The binder covered a mostly helical surface of a GIY-YIG catalytic domain-containing protein from Salinicoccus. One helix presented aromatic and aliphatic side chains, flanked by charged residues and the edge of a strand. The structures and outcomes below were all computed, with the ranking decided by modelled interfaces and never by an assay.

Target sequence: MVKEYLEDKKLMKSIISKYACDLGNIWEKSHMENFKLTIINKNNHRSIDFKKLKHDLNSVYDIQFGHQLKGIYMLFKDDDLFIIGNSRENIYKQLKTDFRKDEGFTQLLESNDIKLSVIRMHDMDSIHNARLEAVITDIYTKLFKAKLAQEYELKI

Starting minibinder, the first parent sequence: HPPGERAFTPEQWAVLQRNPRAALSFLDLLVDRYRELRGPGASPRIVRAMELLFRLLTPEEIRRFLDENPEKRAAWAEVYEEVILGQ

Predicted complex (target, then binder):
Amino acid sequence: MVKEYLEDKKLMKSIISKYACDLGNIWEKSHMENFKLTIINKNNHRSIDFKKLKHDLNSVYDIQFGHQLKGIYMLFKDDDLFIIGNSRENIYKQLKTDFRKDEGFTQLLESNDIKLSVIRMHDMDSIHNARLEAVITDIYTKLFKAKLAQEYELKI
Amino acid sequence: HPPGERAFTPEQWAVLQRNPRAALSFLDLLVDRYRELRGPGASPRIVRAMELLFRLLTPEEIRRFLDENPEKRAAWAEVYEEVILGQ
């Protein structure tokens, strides 16, 4: 649903640009990369294999120890968008902290199918991460509501 | 309970639980539809969905939404009294 929109670059640029033209341009220049998160289940304690995630992120972004991965991240539970966030410093470090401390993120560990999408933002564009995240969140909320309303046969 | 009679699938419910904006927005559509159907004659699925969402949302979240949409206060109060309080 929202993932189909995110993969249609021209459509999403058009929609985002209605909120702010500069964000639409930032979106058009950006690239979304997708990763599958590996779950470790040890002694009935579920966690993310962060060593594997670090390896996968480094291989895709050609980043080395000490490089920062900035931008937007999205976590999908069974292909439905579950969490969206951003980091102006280090998405990998942010995810490690969130999965350890944030109840919303730990709830995600109940799934066997967790995917991560990353939209890398470079220096100047990264100052707009929060604005872009808020716009994508609003788009997702409207699409979710519309689909649910259709199921209930309600007028939007 | 048959799956077709569920107000929300587990996937839908998970989204609503973590996205109060979506829950408030959809509840507003249900309130409008419930009133359009003249209350107790409304679909059991609509009534159950409203019951779940009114209980899911905190008083503070509902109050903030109604402060931002004051024209909706009377309708929401009427529906809450009928659906939750069981007048």

Residues numbered 77 and above here belong to the target, and those with lower numbers to the binder.

## Round 1: positions 14 and 19

The first round put glutamate in place of Ala14 and phenylalanine in place of Asn19. Ala14, in the binder's first helix, had grazed the target's Phe82, while Asn19, in the following loop, had hydrogen-bonded to Thr141. The variant ranked higher and became the parent sequence. Glu14 formed a salt bridge with Lys77, and Phe19 lay against Thr137, Tyr140 and Thr141. Both charge pairing and added nonpolar burial may have contributed.

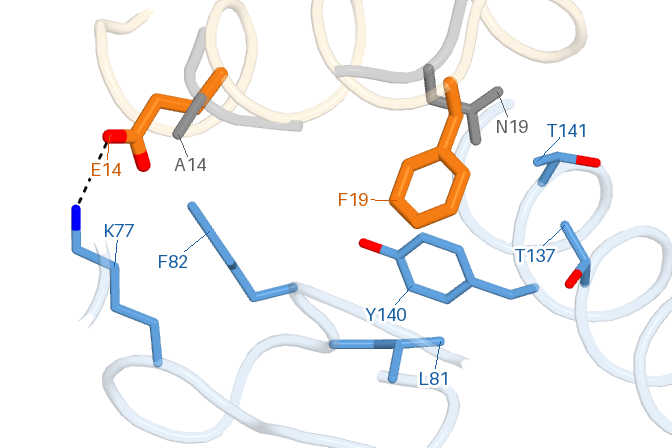
Glu14 and Phe19 near Lys77, Phe82 and Tyr140, with old side chains gray, new ones orange and target residues blue. Throughout, dashed lines are the polar contacts of just the one model drawn; the text goes by what most predictions agree on, which may be fewer bonds.

## Round 2: positions 11 and 16

Arginine went in place of Glu11, which had no lasting contact, and phenylalanine in place of Leu16, which had touched the target's Phe144. This design was expected to be a stronger binder, and both first-helix substitutions were carried forward. Phe16 reached Leu148 as well as Phe144, Arg11 brushed Asp78 and Asp80, and Phe19 gained Leu81 and Phe82. The larger ring probably covered more hydrophobic surface, and a positive charge plausibly suited the nearby aspartates.

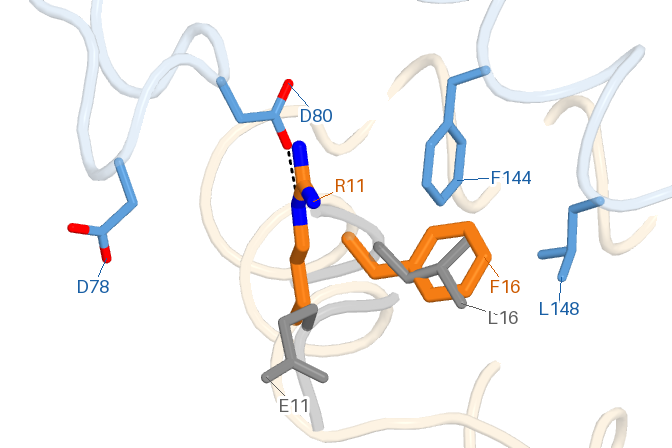
Arg11 and Phe16 with the target's Asp78, Asp80, Phe144 and Leu148.

## Round 3: positions 12 and 22

Next came alanine in place of Gln12 and leucine in place of Ala22. Gln12 had rested on Phe144 and hydrogen-bonded to Glu151; Ala22, in the second helix, had touched Thr141. The pair ranked lower and was dropped. Leu22 reached Thr141, Phe144 and Lys145, but Ala12 lost the hydrogen bond and scarcely met Phe144. Val15, Arg18 and Phe19 also gave up packing, perhaps because leucine crowded the interface.

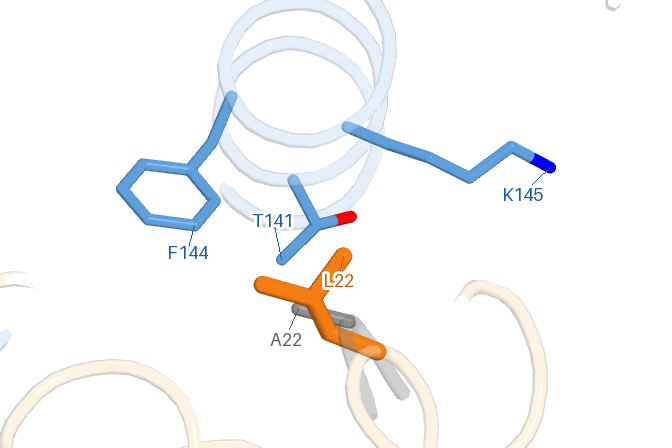
Leucine in place of Ala22, beside the target's Thr141, Phe144 and Lys145.

## Round 4: positions 15 and 74

Threonine was tried in place of Val15, which had packed against Tyr140 and Phe144, with aspartate in place of Ala74, a fifth-helix residue with no steady target contact. The result ranked higher and became the parent sequence. Thr15 kept valine's packing and added a hydrogen bond to Tyr140, while Arg11 gained one to the backbone of Leu81. Asp74 stayed clear of the target, so threonine, a near match to valine in shape but with a hydroxyl, was the likelier cause.

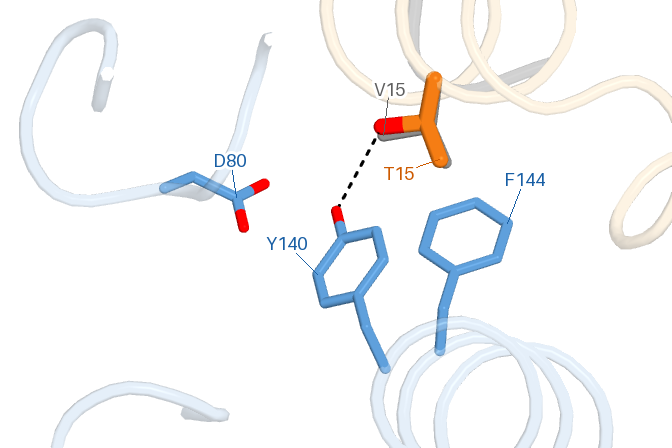
Threonine in place of Val15, near the target's Asp80, Tyr140 and Phe144.

## Round 5: positions 16 and 29

This round placed histidine in place of Phe16, the partner of Phe144 and Leu148, and lysine in place of Leu29, which had leaned on Lys145 from the second helix. The variant ranked far lower, and the parent sequence stood. No reliable complex emerged. Histidine may have been too polar for the hydrophobic patch, and Lys29 may have repelled the target's lysine.

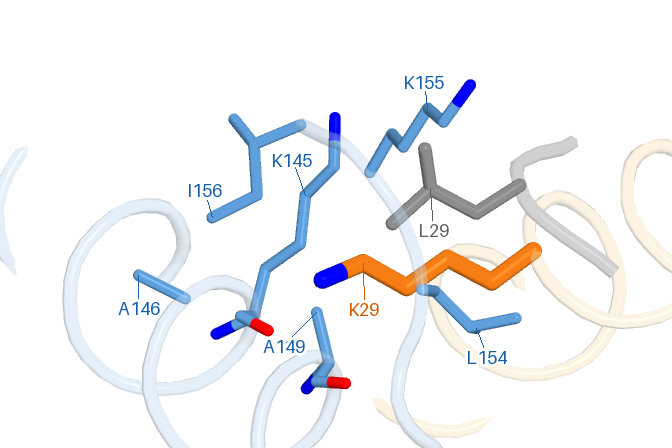
Lysine in place of Leu29, overlaid on the parent pose near the target's Lys145 and Lys155.

## Round 6: positions 26 and 49

Leucine in place of Phe26 accompanied isoleucine in place of Ala49. Phe26 had spanned Leu148, Ala149, Tyr152 and Leu154, and Ala49, in the third helix, had touched Tyr152. A much weaker binder was predicted, and the pair was discarded. The model could not place it with confidence; shrinking one side chain and enlarging another possibly spoiled the fit around Tyr152.

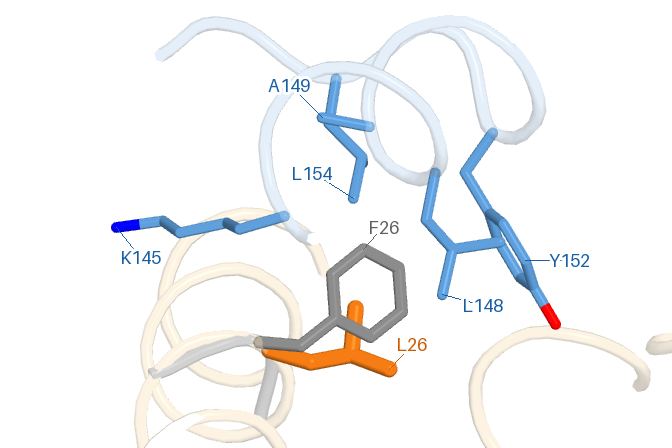
Leucine in place of Phe26, overlaid on the parent pose beside the target's Leu148, Tyr152 and Leu154.

## Round 7: positions 19 and 45

Serine was put in place of Phe19, which had contacted Leu81, Phe82, Thr137 and Tyr140, and alanine in place of Arg45. From the third helix, that arginine had formed a salt bridge with Glu151 and both packed on and hydrogen-bonded to Tyr152. The design ranked far below the parent and was set aside. Its docking was uncertain, presumably because both small replacements removed anchors.

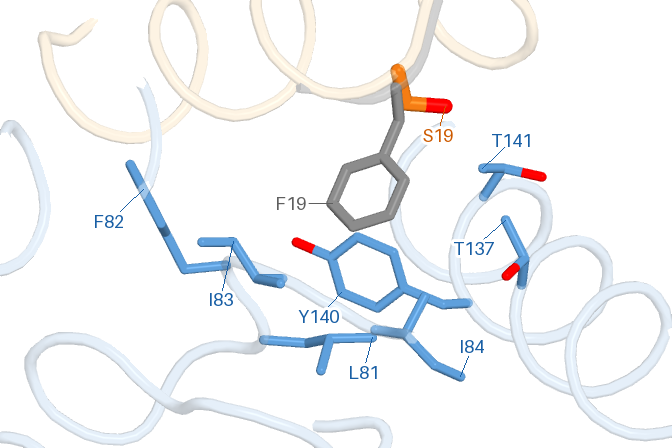
Serine in place of Phe19, overlaid on the parent pose near the target's Leu81, Phe82 and Tyr140.

## Round 8: positions 14 and 29

Here leucine stood in place of Glu14 and tryptophan in place of Leu29, the neighbor of Lys145. Glu14 had paired with Lys77 and touched Phe82, although it lay near the like-charged Glu110. Ranking much lower, the variant was not kept. Leu14 held only Phe82, and Trp29 lay instead on Ala149, Tyr152 and Glu153. The new packing apparently could not offset the lost salt bridge and the lost hydrogen bonds of Arg11 and Thr15.

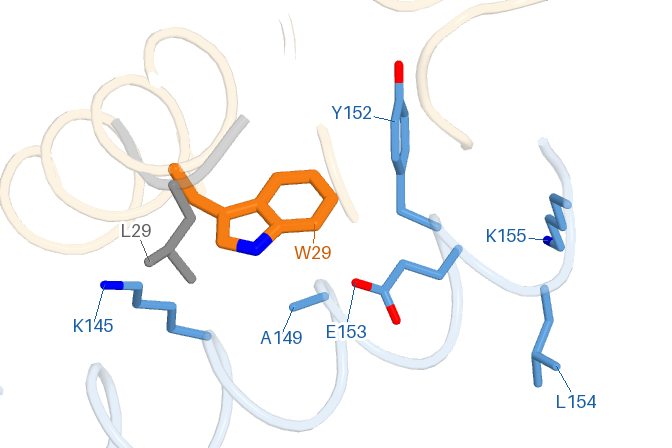
Tryptophan in place of Leu29, with the target's Lys145, Ala149, Tyr152 and Glu153.

## Round 9: positions 14 and 46

Phenylalanine in place of Glu14, the partner of Lys77, was combined with leucine in place of Ile46, a third-helix contact of Tyr152. The design was expected to be a far weaker binder and was dropped. Its pose shifted, and neither new residue kept a stable contact. Losing the charge pair or reshaping the packing at Tyr152 could have unseated it.

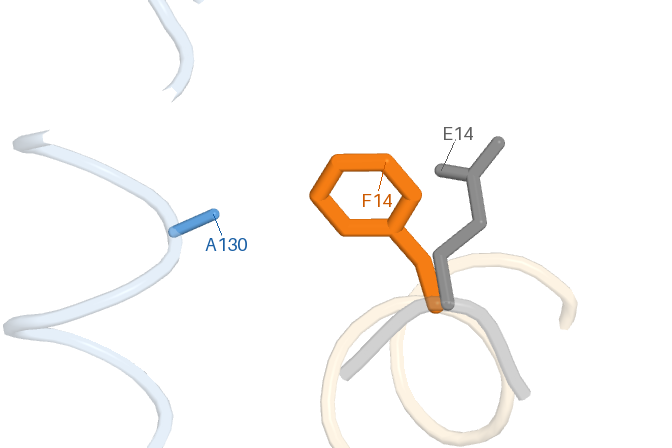
Phenylalanine in place of Glu14, with the parent overlaid on the new pose and the target's Ala130 drawn.

## Round 10: positions 14 and 15

Isoleucine went in place of the salt-bridging Glu14, and lysine in place of Thr15, which had met Tyr140 and Phe144. This pair ranked far lower and left the parent unchanged. The binder moved, with Ile14 touching Phe82 and Lys15 finding no steady partner. A long, charged side chain probably fitted poorly where threonine had nestled against aromatic rings.

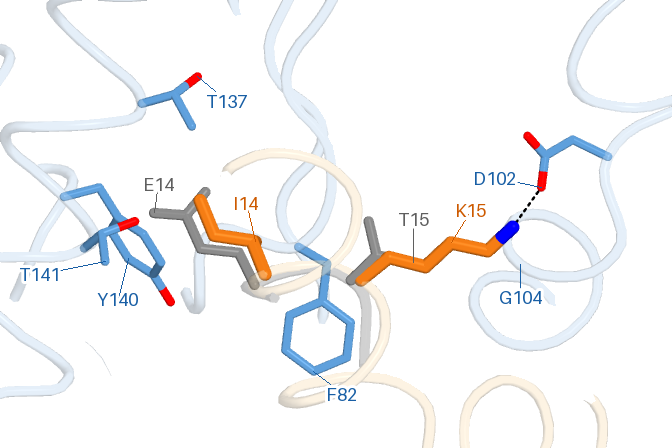
Ile14 and Lys15 with the target's Phe82, Thr137 and Tyr140, the parent overlaid on the new pose.

## Round 11: positions 12 and 14

Isoleucine in place of Gln12 and phenylalanine in place of Glu14 altered the polar partners of Glu151 and Lys77, respectively. The ranking fell steeply, and neither was retained. Ile12 packed against Phe144 and Leu148, and Phe14 against Phe82, but both polar links vanished, as did the salt bridge from Arg45. Hydrophobic contact seemed a poor exchange for them.

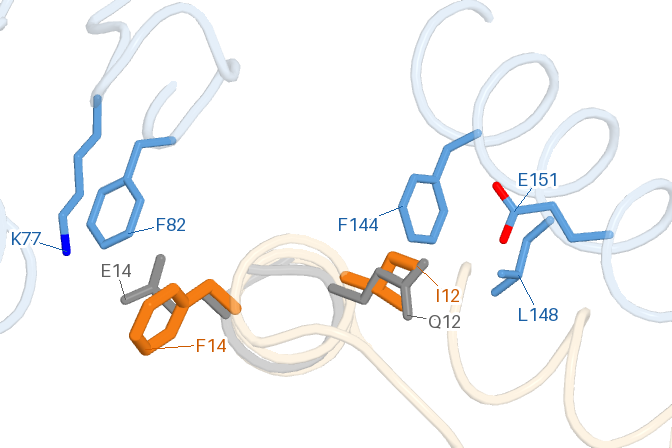
Ile12 and Phe14 with the target's Lys77, Phe82, Phe144 and Glu151.

## Round 12: positions 15 and 45

The substitutions were isoleucine in place of Thr15, hydrogen-bonded to Tyr140, and valine in place of Arg45, which had held Glu151 and Tyr152. Expected to be a much weaker binder, the variant was rejected. It had no dependable modelled pose, perhaps because neither aliphatic side chain could supply the former polar bonds.

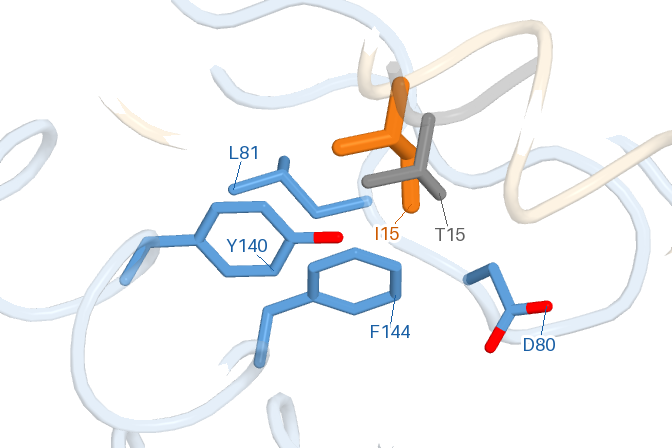
Isoleucine in place of Thr15, near the target's Leu81, Tyr140 and Phe144.

## Round 13: positions 15 and 19

Isoleucine in place of Thr15 was now joined by asparagine in place of Phe19. Both old residues had touched Tyr140, and Phe19 had also reached the strand. The design ranked far lower and was discarded. Ile15 touched only Phe144, while Asn19 recovered the starting hydrogen bond to Thr141. Neither engaged Tyr140, a likely source of the decline.

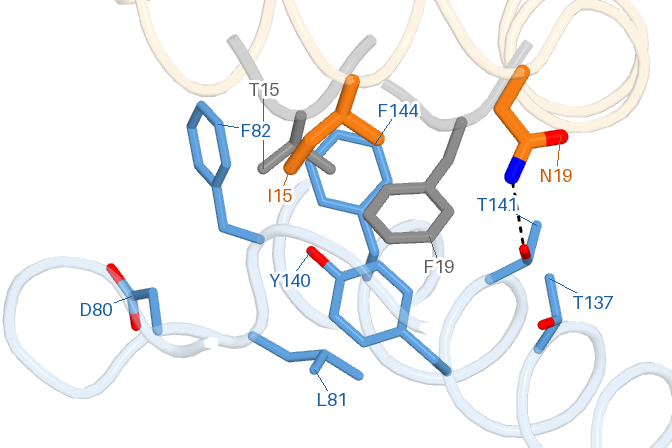
Ile15 and Asn19 with the target's Tyr140, Thr141 and Phe144.

## Round 14: positions 16 and 19

Leucine was introduced in place of Phe16, which had covered Phe144 and Leu148, and tyrosine in place of Phe19, which had bridged strand and helix. The prediction was for a far weaker binder, so the parent remained. Leu16 lost Leu148, and Tyr19 lay on Thr137, Tyr140 and Thr141 without reaching Leu81 or Phe82. Glu14 also lost its salt bridge, suggesting a looser hold on the strand.

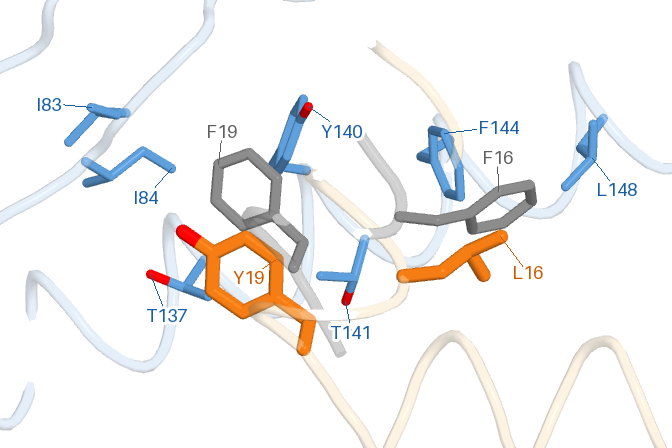
Leu16 and Tyr19 with the target's Thr137, Tyr140, Phe144 and Leu148.

## Round 15: positions 14 and 26

Aspartate in place of Glu14, the partner of Lys77, came with methionine in place of Phe26, which had filled the space from Leu148 to Leu154. The variant ranked much lower and was not carried forward. Asp14 kept the charge but not the salt bridge, probably being too short. Met26 retained Leu148 and Tyr152 but missed Ala149 and Leu154, apparently covering less than the ring had.

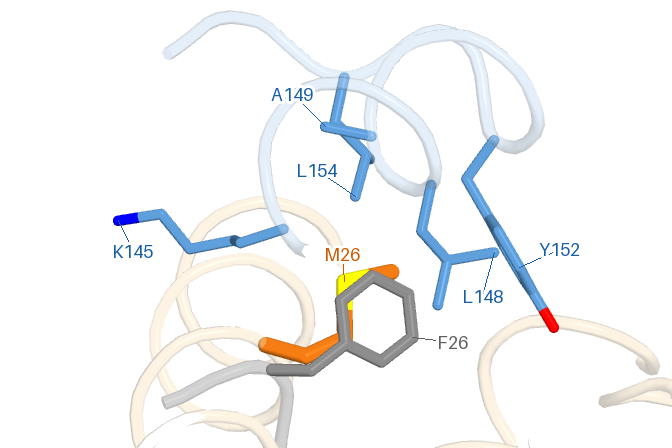
Methionine in place of Phe26, with the target's Leu148, Ala149, Tyr152 and Leu154.

## Round 16: positions 19 and 38

Tyrosine in place of Phe19, with its strand and helix contacts, was paired with histidine in place of Arg38, a loop residue without a steady partner. This design fell far below the parent in rank and was dropped. Tyr19 again missed Leu81 and Phe82, and Arg18 stopped packing on Phe82. Since His38 made no lasting contact, the tyrosine's extra hydroxyl was the likelier cause, though it was not tested alone.

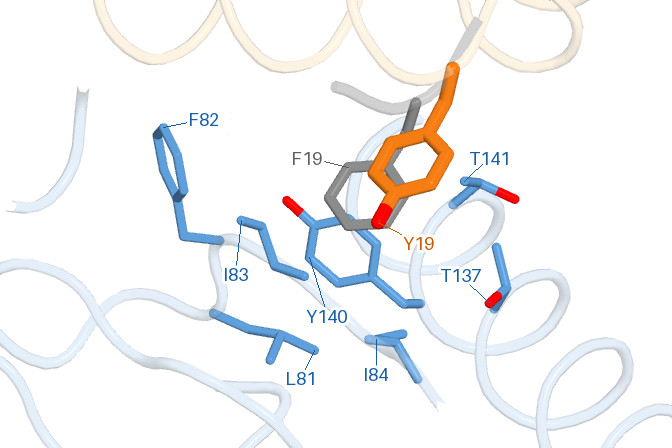
Tyrosine in place of Phe19, with the target's Leu81, Phe82, Thr137 and Tyr140.

## Round 17: positions 14 and 29

Alanine was put in place of both Glu14, paired with Lys77, and Leu29, packed on Lys145. A far weaker binder was expected, and the parent was kept. Ala14 had no stable contact, Ala29 only skimmed Lys145 and Leu154, and Arg11 lost its bond to Leu81. Both methyl groups were presumably too short to replace the former interactions.

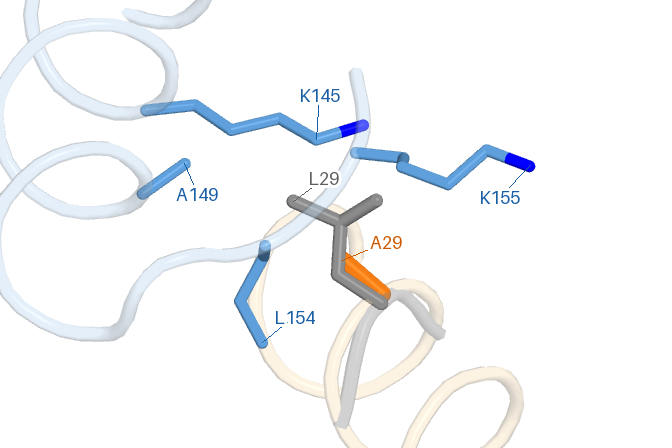
Alanine in place of Leu29, near the target's Lys145 and Leu154.

## The resulting design

The best design came from round 4 and carried Arg11, Glu14, Thr15, Phe16, Phe19 and Asp74. It ranked far higher than the start and had a confidently modelled interface.

Final sequence: HPPGERAFTPRQWETFQRFPRAALSFLDLLVDRYRELRGPGASPRIVRAMELLFRLLTPEEIRRFLDENPEKRDAWAEVYEEVILGQ

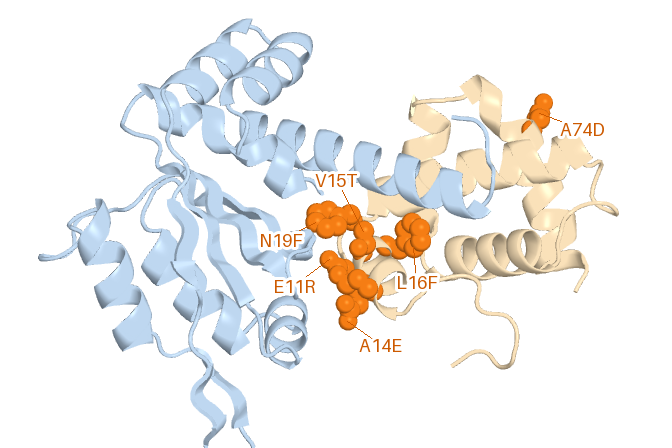
The final complex, with the target pale blue, the binder pale orange and side chains that differ from the start as orange spheres.

The predictions favored phenylalanines at three binder positions: 16 on the target's Phe144 and Leu148, 19 between the strand and Tyr140, and 26 across Leu148, Ala149, Tyr152 and Leu154. Polar partners surrounded this core. Arg11 met Asp80 and the Leu81 backbone, Gln12 met Glu151, Glu14 reached Lys77, Thr15 bonded to Tyr140, and Arg45 held Glu151 and Tyr152. The favored design also kept leucine at 29, isoleucine at 46 and small alanines at 22 and 49.

Because substitutions came in pairs, individual contributions remained inferences. Overall, the predictions argued against shrinking the phenylalanines, adding a hydroxyl at 19, shortening Glu14, placing lysine at 15 or 29, and trading matched polar contacts for hydrophobic bulk.